# Side-chain replacements in a minibinder against an Escherichia coli DUF4760 protein

The target is a DUF4760 domain-containing protein from Escherichia coli, and the sequence used here may cover just one domain of it. Its binding site is mostly helical, with contributions from the N-terminus and a loop between helices.

Target sequence: MQYIESLHTLKQVHRSGKSFRSYVFPCDGCIITDEEMAERRKFQYILNFYERVAVSIREGIYDEKMIKRTSYTTVVETYDIAEPLIKAIRESINSDTTYQEFEWLVRRWKANPLRKNESEFK

The binder is a 64-residue minibinder with three helices, starting from this sequence: VSKEDLQEFIKYLMKTAKKKGLSDKEIDEALKKAEKESGGDDDELMAMAFLQKLDEKIAEKRKQ

Folding the sequences together gives this model.
């Protein structure tokens, strides 16, 4: 699974206007195609990656300021795009906690957005 | 994100990977894969792909 290809797939589906929820709960009379299943695997690959990054930041394995300075916009925008999918996945497996660390990181970064002085830390 | 900030981030990732037990060969392989994946089109996305490749290898080391 390739990070950039998976991220581009997520963004392409978002731009198309297709419902991310439909990958979990298809419309009446619809069957999830093999192509749609492959796309869903790419979405979850991205979500799983950011979940691991969030855990590694919380545990101090990764330097939060370094990652935030480089990736703030991409991480936050990806979460906002994928939020309907996350909610649908939680509903489908009756879980309140799936991808909660990714959610925690994004909420934390939104509460303290990237500033000019943080981009100048060198 | 400036080119200087990206270079600092790449250096940080290499240093962190060494601390977590990756060899210079493993780190170089991850960087080359990330560069190939990006095709030179987006340095920010290349840096994140590099983090992703390193994160996989670090996870593999913890399972030894």
């Amino acid at each position: 699974m390739q990070y950039i290809e998976s991220l581009h797939t997520l963004k392409q589906v978002h731009r198309s206007g297709k419902s991310f929820r439909s990958y979990v709960f298809p419309c009446d009379g619809c069957i999830i195609t093999d192509e749609e299943m492959a796309e869903r695997r790419k979405f979850q690959y991205i979500l799983n990656f950011y979940e691991r990054v969030a855990v590694s930041i919380r545990e101090g394995i990764y330097d939060e300021k370094m990652i935030k300075r480089t990736s703030y916009t991409t991480v936050v925008e990806t979460y906002d795009i994928a939020e309907p999918l996350i909610k649908a996945i939680r509903e489908s497996i009756n879980s309140d906690t799936t991808y909660q660390e990714f959610e925690w990181l994004v909420r934390r970064w939104k509460a303290n957005p990237l500033r000019k002085n943080e981009s100048e830390f060198k | 994100v400036s080119k200087e900030d990206l270079q600092e981030f790449i250096k940080y990732l290499m240093k962190t990977a060494k601390k977590k037990g990756l060899s210079d060969k493993e780190i170089d392989e991850a960087l080359k894969k990330a560069e190939k994946e990006s095709g030179g089109d987006d340095d920010e996305l290349m840096a994140m792909a590099f983090l992703q490749k390193l994160d996989e290898k670090i996870a593999e080391k913890r399972k030894q």

At the outset, binder helix 1 lays E8, F9, Y12 and T16 along the target stretch from Y62 to T70. From helix 2, E37 reaches target Q2, Y3 and I4. In helix 3, binder L45 and A49 meet target I4, while binder M48, L51 and Q52 cover an aromatic patch made of target Y3, Y45, F49 and Y62. Binder D55 pairs with target R52.

All structures and binding outcomes here are computer predictions, and none is a measurement. Each mutant carries one replacement in the binder and is compared with the parent sequence, meaning the best design up to that point.

1. Once the Q52N mutant is considered, binding is expected to increase relative to the parent sequence. Glutamine at this helix 3 position rests against target Y3, Y45 and F49 and hydrogen bonds to Y45, and asparagine does the same. The contacts alone do not explain the gain, though an amide on a shorter side chain may give up less freedom on binding. Q52N is carried forward.

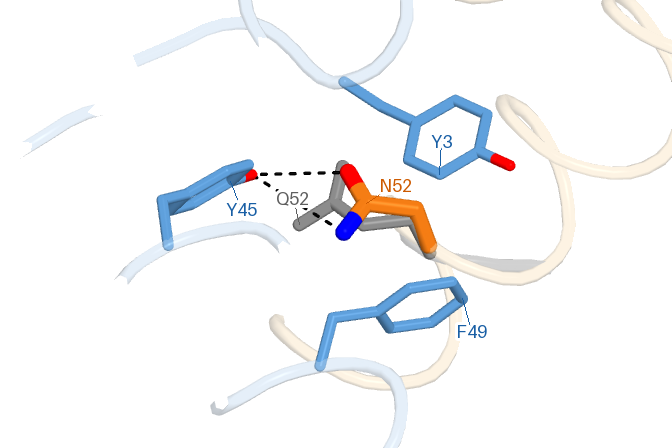
Q52N, with the old side chain in gray, the new one in orange, and target Y3, Y45 and F49 in blue. The close-ups each come from a single predicted structure, whose polar contacts are dashed; a bond that most other predictions lack is treated as absent in the text.

2. The predicted binding call for Y12F is a loss. In helix 1, tyrosine lies against target D63 and M66 and hydrogen bonds to the D63 backbone. Phenylalanine keeps the packing and adds target Y62, while binder K20 reaches target I61, but the hydrogen bond goes with the hydroxyl. The extra packing apparently cannot make up for it, and Y12 stays.

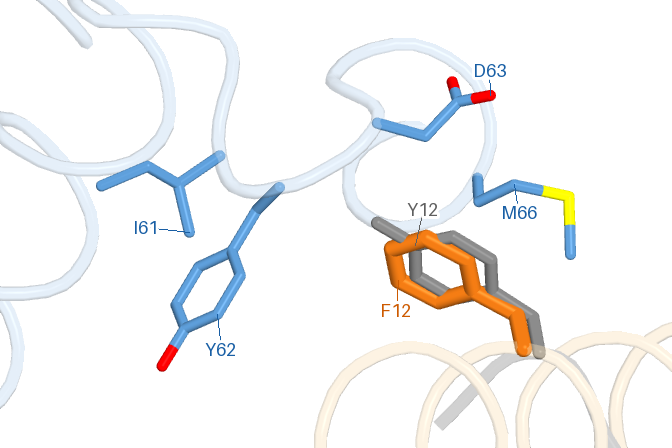
Y12F beside target I61, Y62, D63 and M66.

3. With D55V, the binder is predicted to grip the target far worse. The helix 3 aspartate forms a salt bridge with target R52 and a hydrogen bond with target Y62. Valine has neither charge nor a polar side-chain group and merely leans on that arginine. Losing both polar links probably accounts for the large drop, and D55 is kept.

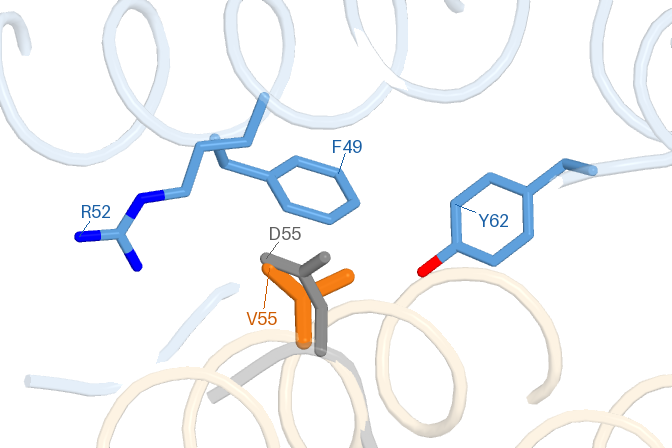
D55V with target F49, R52 and Y62.

4. The E8V replacement is modelled as roughly neutral for affinity. Glutamate in helix 1 touches target M66 and forms a salt bridge with target R69, whereas valine only grazes the methionine. Salt bridges evidently differ in worth, and this one may gain little over leaving its charges in water. The parent sequence is unchanged.

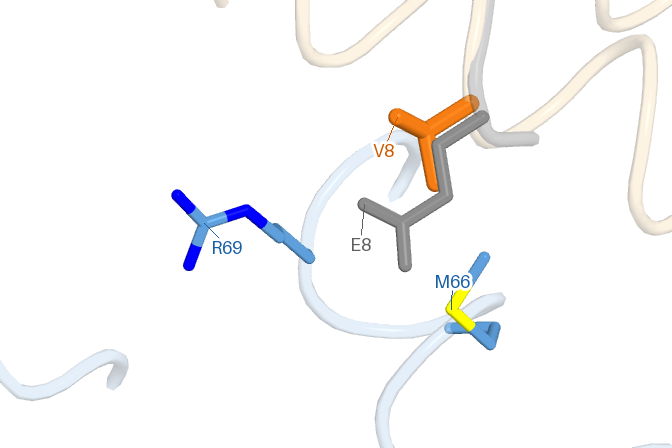
E8V near target M66 and R69.

5. Here is the call for E37G: predicted binding is down. The helix 2 glutamate lies against target Q2 and I4 and hydrogen bonds to the backbone of target Y3 and I4. These two residues begin a helix, where free backbone NH groups typically welcome a carboxylate. Glycine retains only a faint touch on target I4. Binder E44 gains a hydrogen bond to target T74, and binder A49 and K53 meet target M1, but this seems too little compensation. E37 remains.

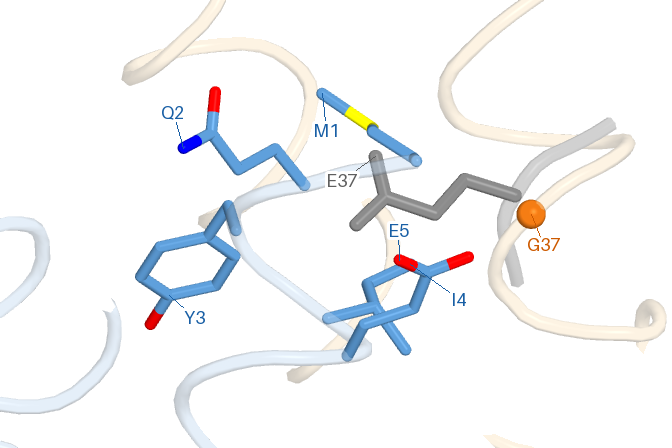
E37G with target M1, Q2, Y3, I4 and E5.

6. Summary for L51Y: a predicted setback. Leucine in helix 3 sits against target F49 and Y62, and tyrosine extends this to target V53. Binder L13 and K20 also come to touch target Y62, but binder D55 loses its hydrogen bond to that residue. The new hydroxyl may disturb the polar arrangement there, and the mutant is set aside.

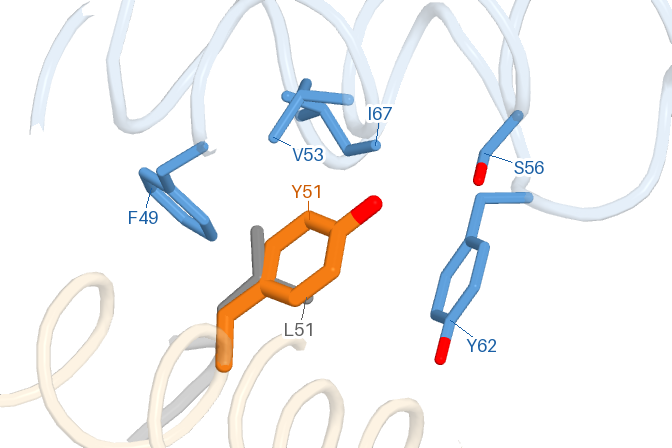
L51Y among target F49, V53, S56, Y62 and I67.

7. Once N52H is introduced, binding is expected to decrease relative to the parent sequence. Like asparagine, histidine contacts target Y3, Y45 and F49 and hydrogen bonds to Y45, so the contacts leave the decline unexplained. A rigid ring may fit among these aromatics less comfortably than a small amide does. N52 is retained.

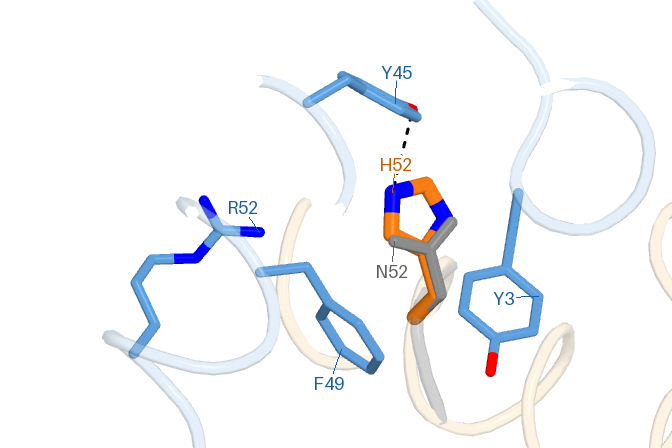
N52H with target Y3, Y45, F49 and R52.

8. The computed binding call for L45I is a large loss. Leucine in helix 3 presses on target I4. Isoleucine also reaches target L7, and binder E44 gains contacts with target T70, S71 and T74. However, binder E37 loses its hydrogen bonds to the target backbone, and binder D5 leaves target R69. Branching nearer the backbone may shift how the binder sits, at the expense of the E37 anchor. L45 stays.

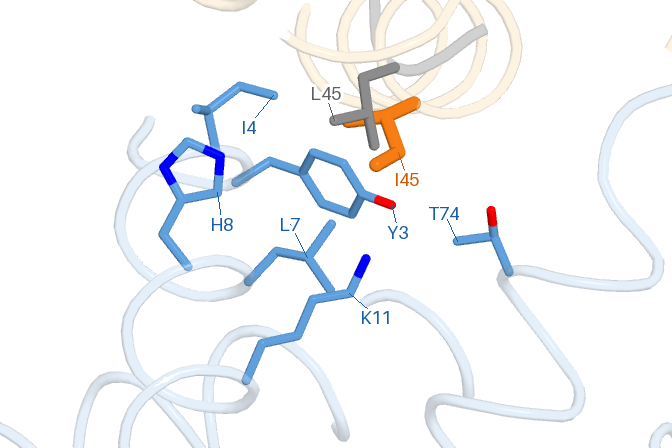
L45I with target Y3, I4, L7, H8, K11 and T74.

9. With E37N, the binder is expected to hold the target less well. Asparagine only brushes target M1 and I4 and makes none of glutamate's hydrogen bonds to the target backbone. Being polar appears insufficient here, probably because the shorter, neutral side chain lacks both reach and charge. The parent sequence keeps its glutamate.

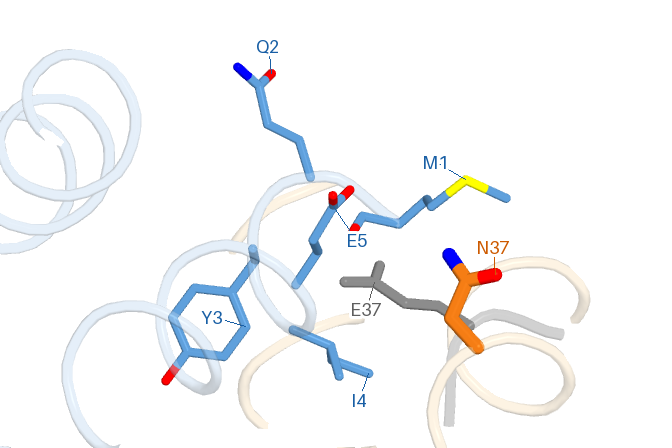
E37N facing target M1, Q2, Y3, I4 and E5.

10. The E37R replacement reduces predicted affinity. Arginine still lies against target Q2 but gives up the packing on target I4 and the backbone hydrogen bonds. It has ample length, yet a positively charged hydrogen bond donor is probably a poor partner for the NH groups at the start of a helix. It is not adopted.

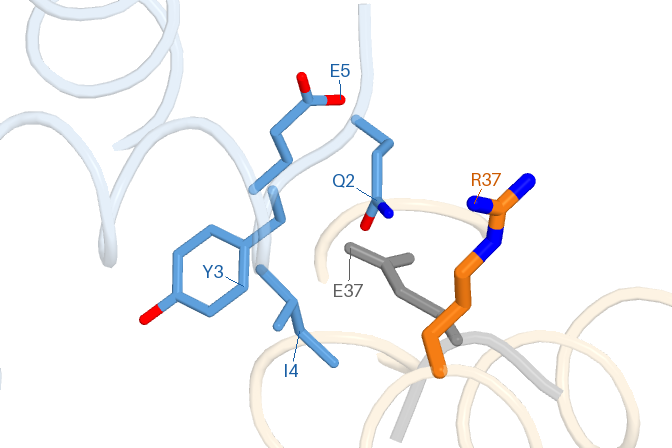
E37R next to target Q2, Y3, I4 and E5.

11. Here is the call for A47D: predicted binding is sharply down. Alanine in helix 3 makes only glancing contact with target T70. The mutant cannot be placed reliably on the target, so there are no new contacts to interpret. A charge in a tight, water-poor space might upset either the binder's fold or its docking. A47 is kept.

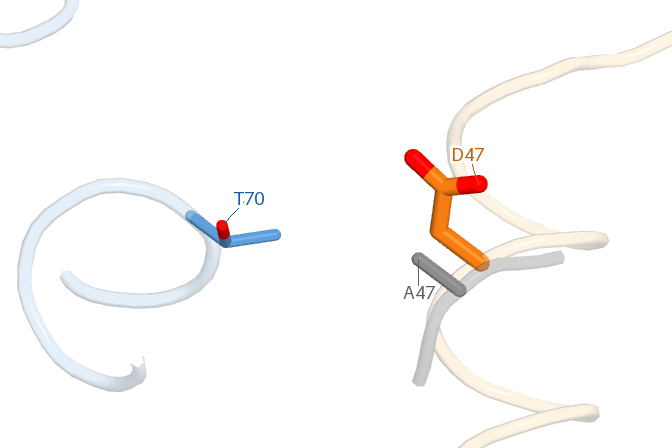
A47D near target T70, with the mutant laid onto the pose of the parent sequence.

12. Summary for N52T: an expected step backward. Threonine stays against target Y3 and F49 but loses both the packing and the hydrogen bond that asparagine makes with target Y45. Its hydroxyl probably sits too near the binder backbone to bridge the gap. A new hydrogen bond from binder K53 to target Q2 does not appear to offset this, and N52 remains.

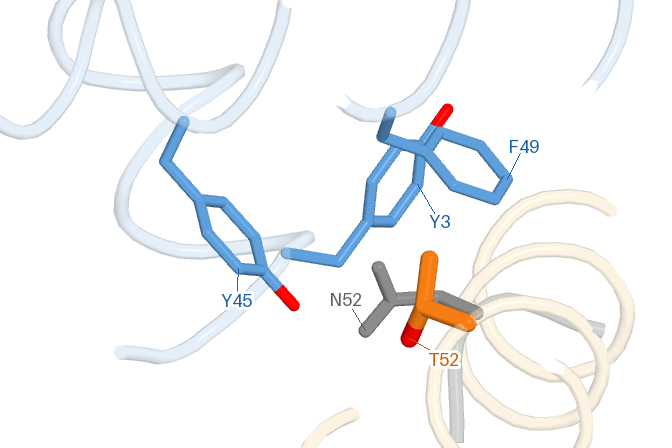
N52T beside target Y3, Y45 and F49.

13. Once S38F is in place, binding is expected to fall far below that of the parent sequence. Serine in helix 2 just skims target I4, and phenylalanine finds no consistent target partner. Binder L45 loses its hold on target I4, although binder E44 gains contact with target T70. The bulky ring may crowd its neighbors and so damage the interface indirectly. Serine is retained.

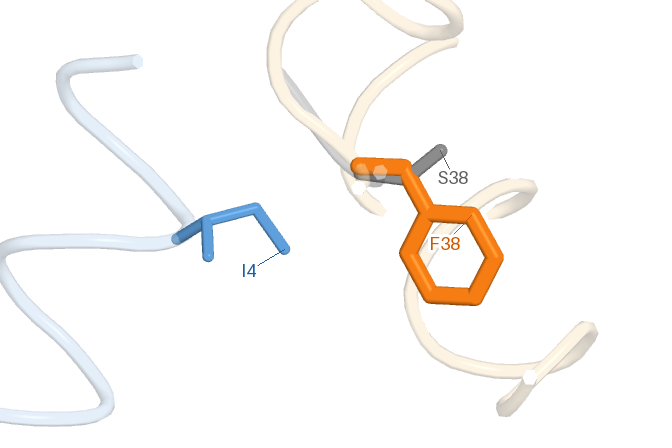
S38F with target I4.

14. The predicted binding call for E37M is a heavy loss. Methionine is similar to glutamate in length and still touches target Q2, but the packing on target I4 and the backbone hydrogen bonds disappear. This again points to the carboxylate, though the contacts do not show why methionine fares worse than glycine, asparagine or arginine. E37 stays.

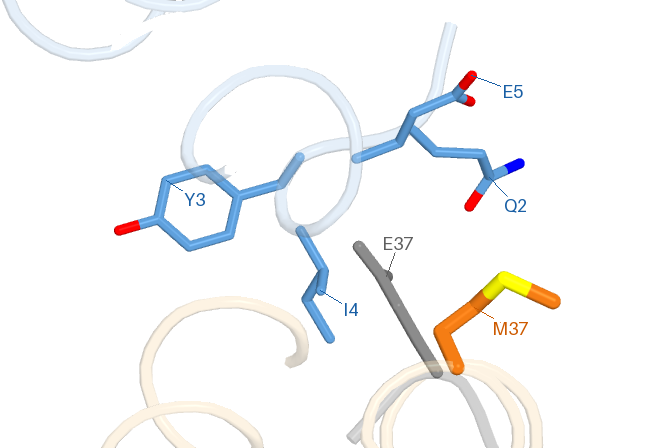
E37M alongside target Q2, Y3, I4 and E5.

15. With N52Y, the binder's modelled grip on the target is much weaker. Tyrosine preserves the contacts with target Y3, Y45 and F49, including a hydrogen bond to Y45, so no missing partner explains the result. Size is a plausible cause: among the side chains tried here that make this bond, the smallest does best and the largest suffers a steep drop. Asparagine is kept.

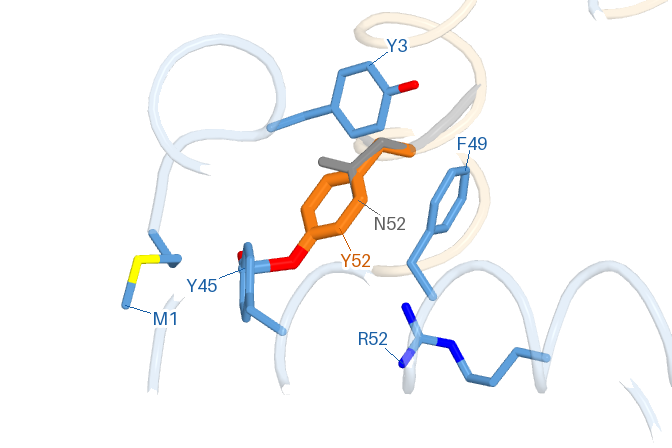
N52Y with target M1, Y3, Y45, F49 and R52.

16. The L51F replacement enhances predicted affinity. Phenylalanine keeps leucine's contacts with target F49 and Y62 and adds target V53 and I67. Elsewhere, binder K53 gains a hydrogen bond to the target M1 backbone and binder D55 settles against target R52, while binder F9 leaves target M66. Unlike tyrosine, phenylalanine spares the bond from binder D55 to target Y62, which suggests that a plain ring fills this hydrophobic patch without disturbing its polar edge. L51F joins Q52N in the parent sequence.

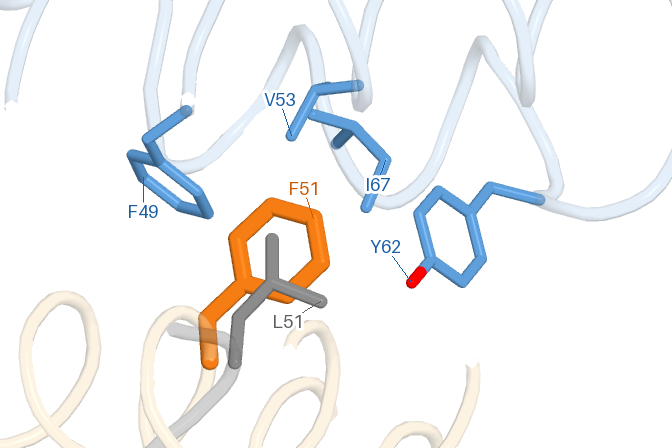
L51F among target F49, V53, Y62 and I67.

17. Here is the call for I58F: computed binding is far down. Isoleucine and phenylalanine alike make only marginal contact with target Y62 from this spot late in helix 3, but in the mutant binder D55 no longer hydrogen bonds to that tyrosine. The ring may nudge the pair apart while offering nothing in return. I58 is kept.

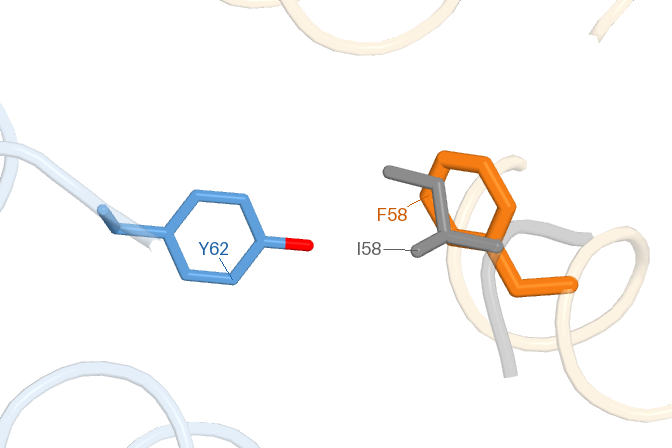
I58F near target Y62.

18. Summary for T16V: a neutral change in predicted binding. Threonine and valine have similar shapes, and both rest on target Y62 from helix 1, so the hydroxyl seems dispensable. Binder K20 and R62 gain contact with target I61, while binder D5 leaves target R69 and binder K53 loses its bond to target M1. These shifts may cancel out, and the replacement is not carried forward.

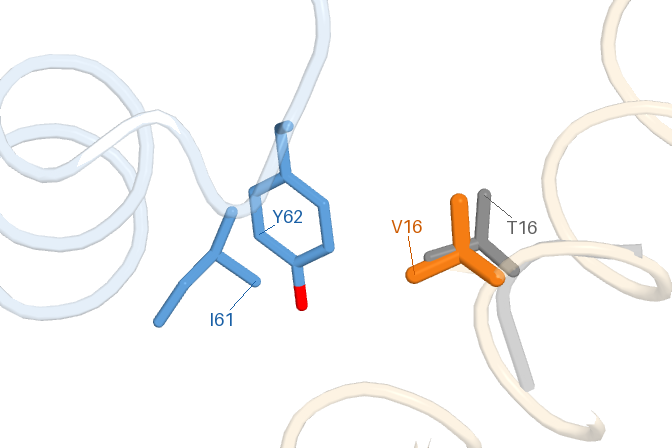
T16V with target I61 and Y62.

The best design overall is Q52N+L51F, which is predicted to bind far better than the starting design and has a confidently modelled interface.

Final sequence: VSKEDLQEFIKYLMKTAKKKGLSDKEIDEALKKAEKESGGDDDELMAMAFFNKLDEKIAEKRKQ

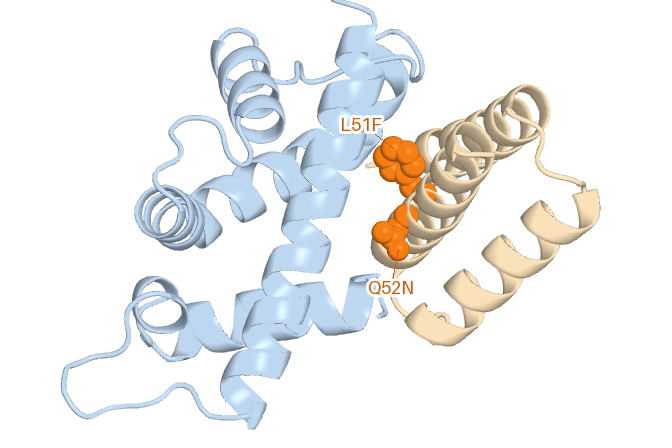
The whole final complex, with the target in pale blue, the binder in pale orange and the Q52N+L51F side chains as orange spheres.

Against this target, the predictions favor a binder whose helix 3 closely matches the aromatic patch. Binder position 51 does best with a nonpolar ring against target F49, V53, Y62 and I67. Its neighbor at 52 does best with a compact amide that can hydrogen bond to target Y45.

The predictions also favor keeping the binder's polar anchors: glutamate at 37 for the backbone of target Y3 and I4, aspartate at 55 for target R52 and Y62, and tyrosine at 12 for the backbone of target D63. Leucine is preferred to isoleucine at binder position 45, against target I4. Binder positions 8 and 16 are more forgiving, each accepting valine with little predicted change.

The choices to avoid in the binder are bulky rings at 38, 52 and 58, a ring hydroxyl at 51, threonine at 52 and aspartate in place of the alanine at 47. Added packing is favored when it leaves the polar anchors intact, and every mutant that breaks one is predicted to bind worse, whatever contacts it gains.